Reshaping a nanobody against a DUF493 protein

The target was a DUF493 domain-containing protein from Flavobacteriia: MSEENKNQEQKTEEFYIKLKEELNKVEEFPKDFTYKFILPTDNQKIAELKKVFDGARAQFQNRESKNGKYTSITAVIYALDADQVIHYYKKAGEIEGIIML

The starting nanobody was: EVQLVESGGGLVQPGGSLTLSCAASGFTFSVAAMAWYRQAPGKKRELVAGILKFGFTNYADSVKGRFTISRDNAKNSVYLQMNSLRAEDTAVYYCAAFLTDYDIDDWISYWGQGTLVTVSS

Co-folded model of the target and the binder:
Amino acid sequence: MSEENKNQEQKTEEFYIKLKEELNKVEEFPKDFTYKFILPTDNQKIAELKKVFDGARAQFQNRESKNGKYTSITAVIYALDADQVIHYYKKAGEIEGIIML
Amino acid sequence: EVQLVESGGGLVQPGGSLTLSCAASGFTFSVAAMAWYRQAPGKKRELVAGILKFGFTNYADSVKGRFTISRDNAKNSVYLQMNSLRAEDTAVYYCAAFLTDYDIDDWISYWGQGTLVTVSS
């Protein structure tokens, strides 16, 4: 592995360590953890988001905006630690147009 | 009164860089999700980048590796560093804030007026 690749991996790891620290300042795990997402209303994107959580036994609630252009999705999982929470943020964040709250 | 004020837009050559800034006031910045959107003439407004209150980020596929969103909670500001700019990045860029409204189990959004970025030789 080249020197630049090792440096890039180290910076990425440091970034996630900082994110875990910030998350742990406001949460005490394990707990029920609530995600809130906003997507343009698109049944395929909503299904894609729900599939992200297949391994987590998530409970979902959907609500469309008044004009139907956007859908909010609330997902609740029993989260064991900050790593699990960040895992699902990473996967959900790959969905085009998603806003995470 | 909520205000989001964008700055830093301008004319830049392809391959160039710009930094956009958004100054926020009138709400508790540290608990908001912040985002940059853009809208080119004749196109739908699209998400460029988002950042959670604790710093997690996500990006549109078209800008990954080139754009970086960041926030400074002490200055109530969010930034978009845009590198390796292309003609297709030409758009009005909007700052947006999203807050969860727990009273109605929904969200509230606030939007700036936008700053124009033109990428042209």

The site spanned a largely hydrophobic helical patch around target L19 and Y89, strands bearing K36, I38 and R63, and the target's tail, E96 to L101. The nanobody's CDR2 loop covered the helices, CDR3 lay on the strands, and all three CDRs joined the framework in holding the tail. Numbering is sequential along each chain, not by an antibody scheme.

Nothing was measured; all structures and effects on binding are a model's predictions. At each step, a script made substitutions in the template, the best design so far.

Step 1 was D106→F in CDR3, where the aspartate rested against target R63. It was predicted to be neutral and was not kept. The phenylalanine only grazed target K36, while binder T100 and Y102 gained contacts with target L101, so gains and losses may have cancelled.

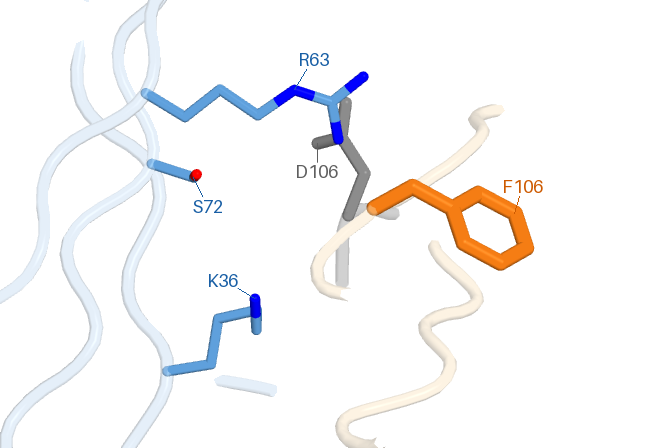
D106→F near target K36, R63 and S72, with the old side chain gray, the new one orange and target residues blue. Throughout, dashed lines are the polar contacts of just the one model drawn; the text follows the consensus of the predictions, so the two can differ.

Step 2, W107→Y, replaced a CDR3 tryptophan lying against target I38, Y70 and S72. Predicted affinity rose, and this became the template. Tyrosine kept I38 and S72 but gave up Y70. The smaller ring may fit the strand surface more comfortably, though the contacts alone do not explain the gain.

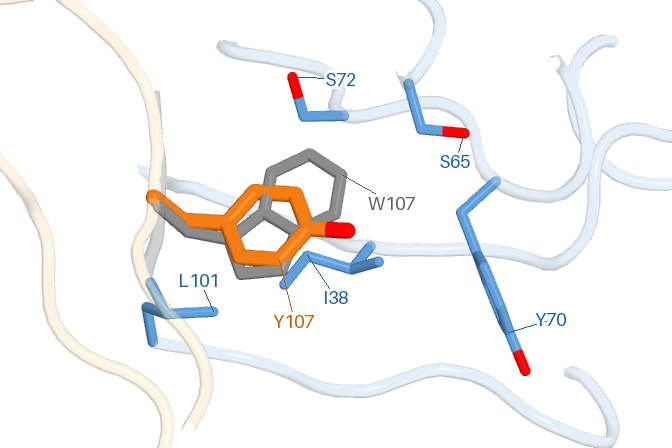
W107→Y beside target I38, Y70 and S72.

Step 3 was N58→S/Y107→W. In CDR2, N58 touched target G93 and M100 and hydrogen-bonded to the backbone of I98; binder Y107 met target I38 and S72. The modelled interface deteriorated, and the pair was dropped. Serine lost the hydrogen bond and scarcely reached the target, while tryptophan regained target Y70. Undoing step 2 could itself explain the decline, so serine's share is uncertain.

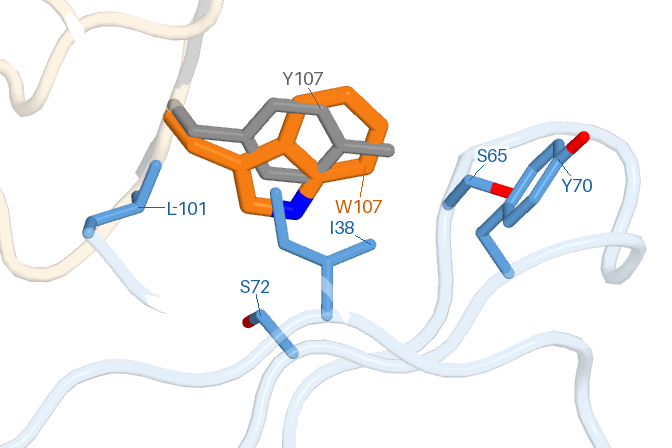
Y107→W beside target I38, Y70 and S72.

Step 4, N58→L, changed only that asparagine, with its bond to the target's tail. Predicted affinity fell sharply, so N58 stayed. Leucine touched target G93 and I98 without the hydrogen bond, and nearby contacts shifted, with binder Y37 losing target I99. Since leucine is similar in size, the missing polar group is a likely cause.

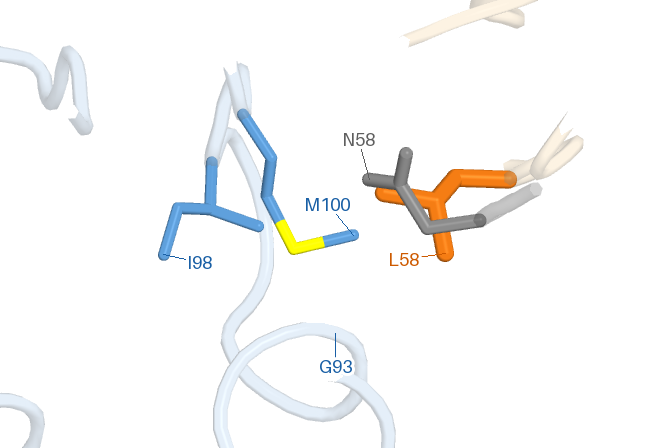
N58→L among target G93, I98 and M100.

Step 5, A33→L, enlarged a CDR1 alanine that sat against target L101. This was predicted to be very harmful and was discarded. The model could not place the nanobody reliably, leaving no new contacts to interpret. There may simply be no room for leucine beside the end of the target chain.

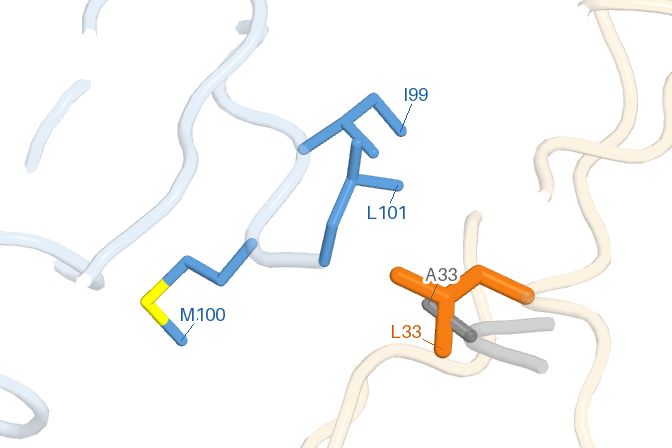
A33→L near target I99, M100 and L101.

Step 6 combined L52→N/I104→T. The CDR2 leucine contacted target Y89, M100 and L101, and the CDR3 isoleucine's backbone hydrogen-bonded to target R63. The modelled interface improved, and both entered the template. Asparagine retained only M100, threonine preserved the backbone bond, and binder F56 reached target I86. Several other contacts disappeared, so the gain had no obvious explanation, and this step alone could credit neither substitution.

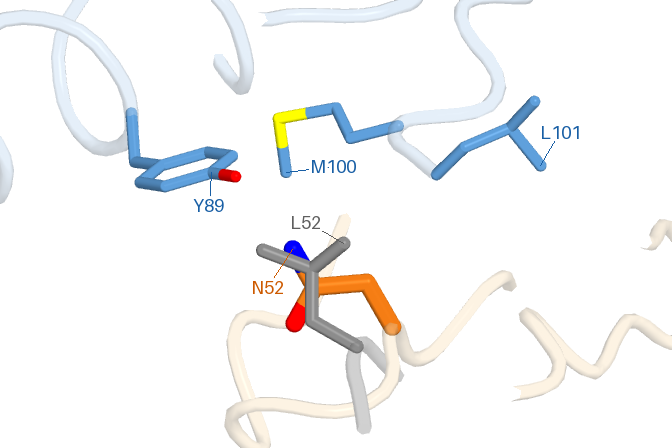
L52→N beside target Y89, M100 and L101.

In step 7, A35→F put a ring in place of a CDR1 alanine that just brushed target I99. It was predicted to diminish binding greatly and was rejected. Phenylalanine did press against I99, but binder L47 lost that same residue, and binder F54 and D61 lost contacts with target L19 and E96, respectively. The added bulk probably pushed the surfaces out of register.

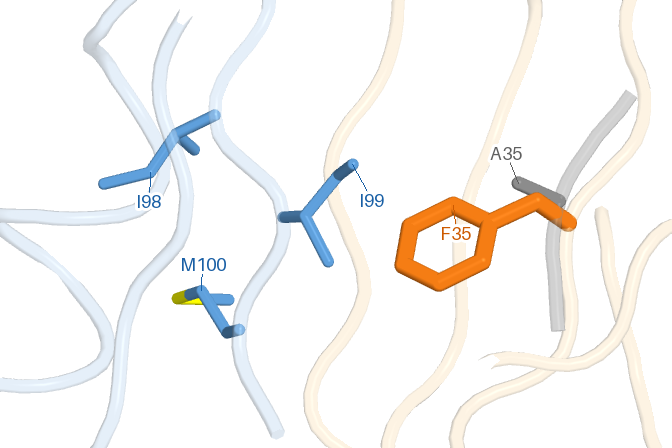
A35→F near target I98, I99 and M100.

Step 8, T104→I, reversed part of step 6 at the residue whose backbone bonded to target R63. Predicted affinity was essentially unchanged, and the template kept threonine. Isoleucine made the same bond, which needs no particular side chain. This pointed to L52→N as the source of the earlier gain.

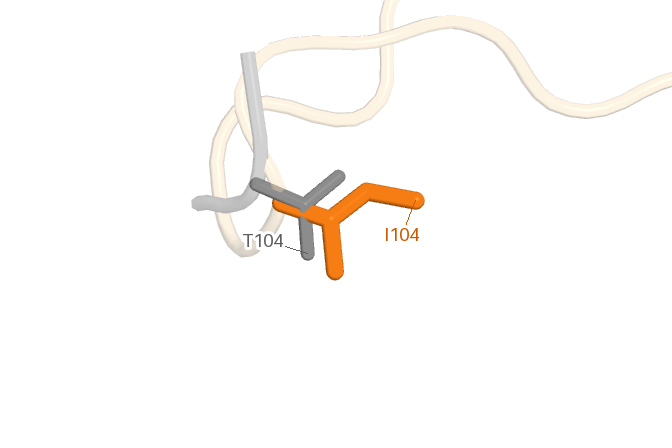
T104→I, with no target residue close enough to be drawn.

Step 9 was F56→I in CDR2, where the ring lay among target F15, Y16, L19, I86 and Y89. The substitution was predicted to boost binding and was carried forward. Isoleucine held all of these except I86, while binder Y37 and N58 recovered their contacts with target I99 and M100, respectively. A more compact hydrophobe may have filled the helical patch while letting the tail settle closer.

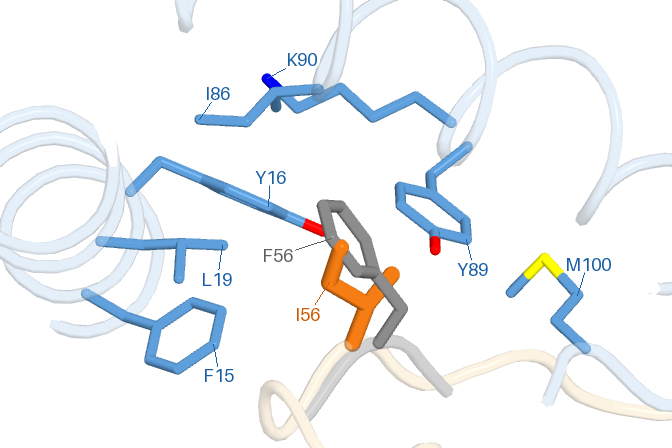
F56→I among target F15, Y16, L19, I86 and Y89.

Step 10 tried T104→I on this new template, where threonine's backbone still bonded to target R63. It was predicted to be harmless but was not adopted. This time isoleucine only skimmed R63, suggesting that even the backbone bond contributed little.

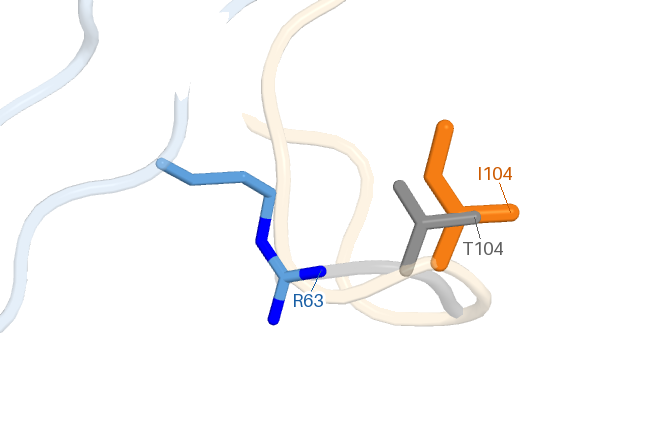
T104→I near target R63.

Step 11 made F54→R/N58→M in CDR2. The phenylalanine nestled among target L19, L23, F33 and Y89, and the asparagine held the backbone of target I98. Predicted affinity fell, and the template stood. Arginine hydrogen-bonded to Y89 but lost L23; methionine lay along target I98, I99 and M100 without the backbone bond. Either a charge in a hydrophobic pocket or the missing bond could be responsible, the latter consistent with step 4.

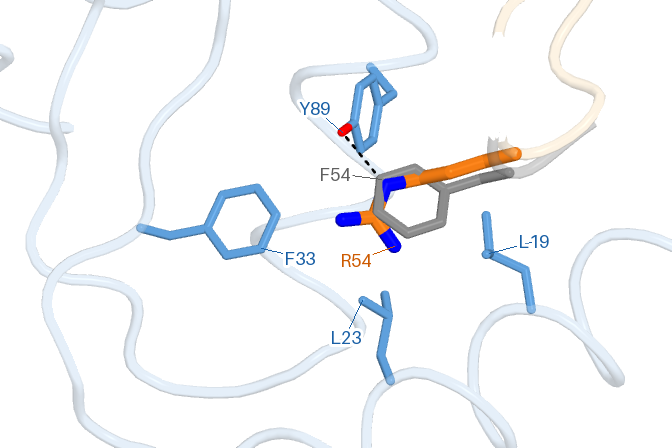
F54→R among target L19, L23, F33 and Y89.

Step 12, D106→Y/Y107→I, replaced a CDR3 aspartate that now formed a salt bridge with target R63 and a tyrosine touching target I38 and S72. The pair was predicted to be neutral and was left behind. The new tyrosine leaned on R63, and isoleucine kept I38 and S72. Packing may have compensated for the salt bridge, and binder position 107 apparently needed no ring in this setting.

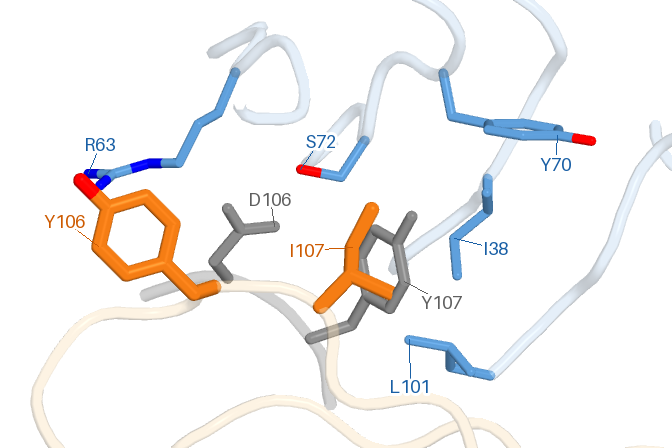
D106→Y/Y107→I beside target I38, R63, Y70 and S72.

Step 13, Y59→F, removed the hydroxyl from a CDR2 tyrosine in glancing contact with target E96. The modelled interface was about as good as before, and tyrosine stayed. Phenylalanine was equally peripheral, so the hydroxyl probably did little for the interface.

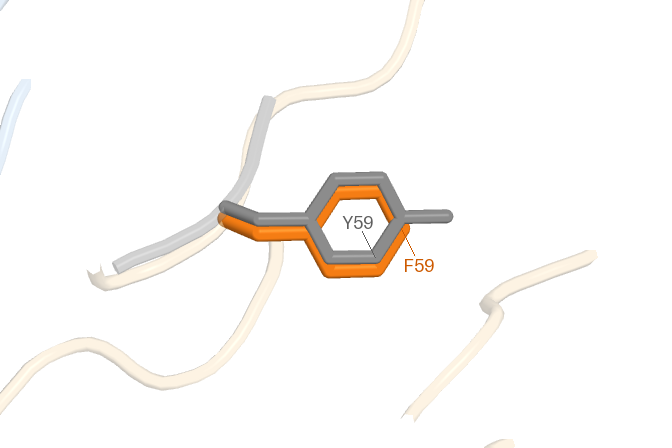
Y59→F, with no target residue near enough to be drawn.

Step 14 was A35→S/D105→A. The CDR1 alanine lightly touched target I99, and the CDR3 aspartate formed a salt bridge with target K36. Predicted affinity held steady, and neither was retained. Serine remained at the edge of I99, while the new alanine only brushed target K36 and R63. The bridge seemed dispensable, perhaps because water competes well for such charges.

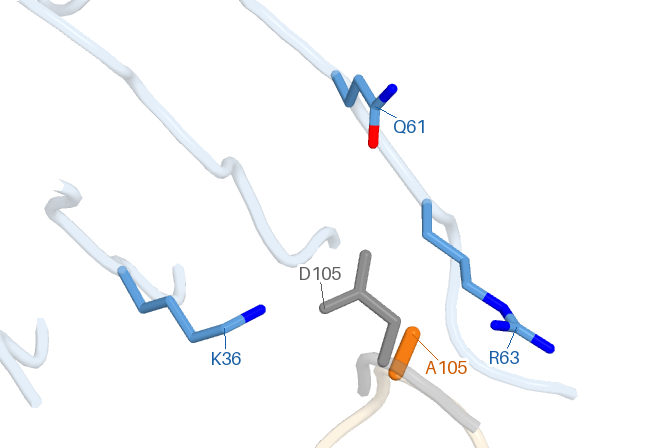
D105→A near target K36, Q61 and R63.

Step 15 isolated A35→S, at the alanine bordering target I99. It too was predicted to be neutral, leaving the template unchanged. Serine made the same faint contact, so it was unlikely to have masked a cost in step 14. Set beside step 7, this suggested that size mattered more than polarity here.

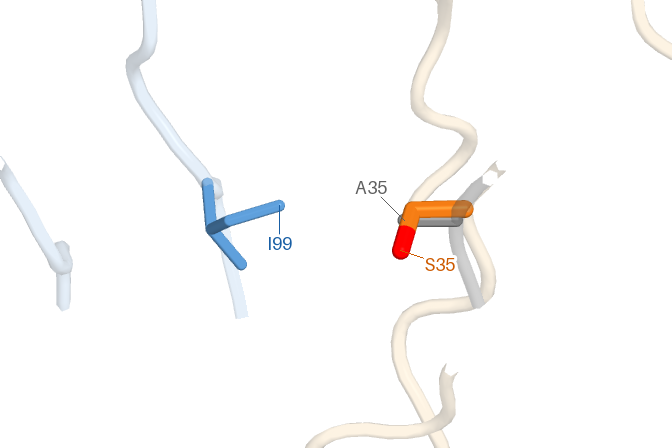
A35→S beside target I99.

Step 16, G55→F, added a side chain to a CDR2 glycine that just reached target F15. It was predicted to be deleterious and was dropped. The ring found no consistent partner, binder I56 lost target F15 and Y16, and binder N52 lost target M100. Glycine may permit a loop shape that positions those neighbours.

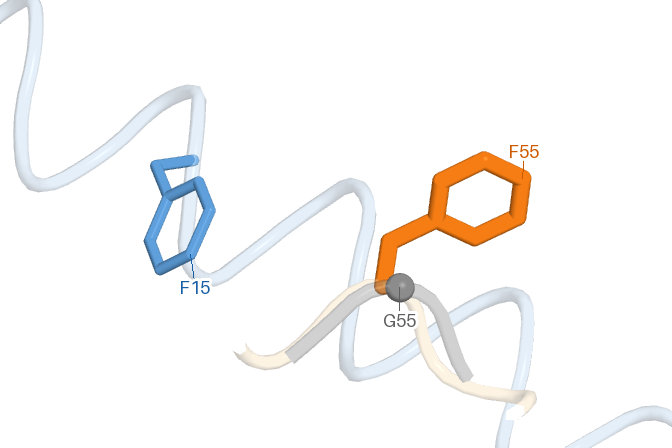
G55→F near target F15.

The best design was the template from step 9, carrying L52→N/F56→I/I104→T/W107→Y. Its interface was confidently modelled, and it was predicted to bind far better than the start.

Its sequence was: EVQLVESGGGLVQPGGSLTLSCAASGFTFSVAAMAWYRQAPGKKRELVAGINKFGITNYADSVKGRFTISRDNAKNSVYLQMNSLRAEDTAVYYCAAFLTDYDTDDYISYWGQGTLVTVSS

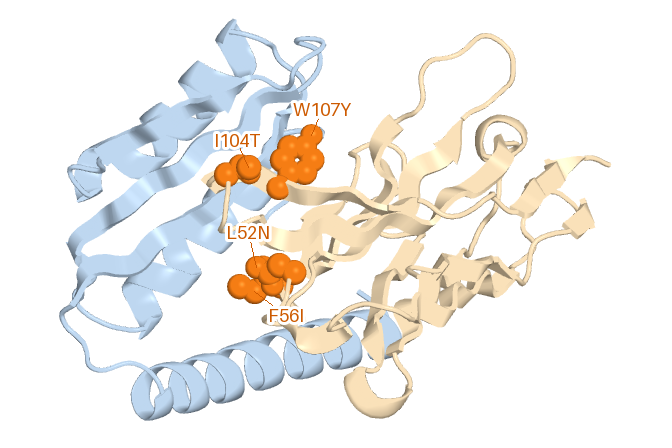
The final complex, with the target pale blue, the binder pale orange and side chains that differ from the start as orange spheres.

Against this target, the predictions favor hydrophobic side chains on the helical patch, with phenylalanine at binder position 54, the more compact isoleucine at 56 and glycine between them. Along the target's tail, they favor binder N58 for its hydrogen bond to the backbone, and probably asparagine over leucine at 52. Binder Y37, L47 and F98 surrounded target I99, though they were never varied. On the strands, tyrosine is preferred to tryptophan at binder position 107, while 104 to 106 appear tolerant, even of losing either salt bridge. The predictions argue against bulk at binder positions 33, 35 and 55, against a hydrophobic replacement at 58 and, less certainly, against a charge at 54.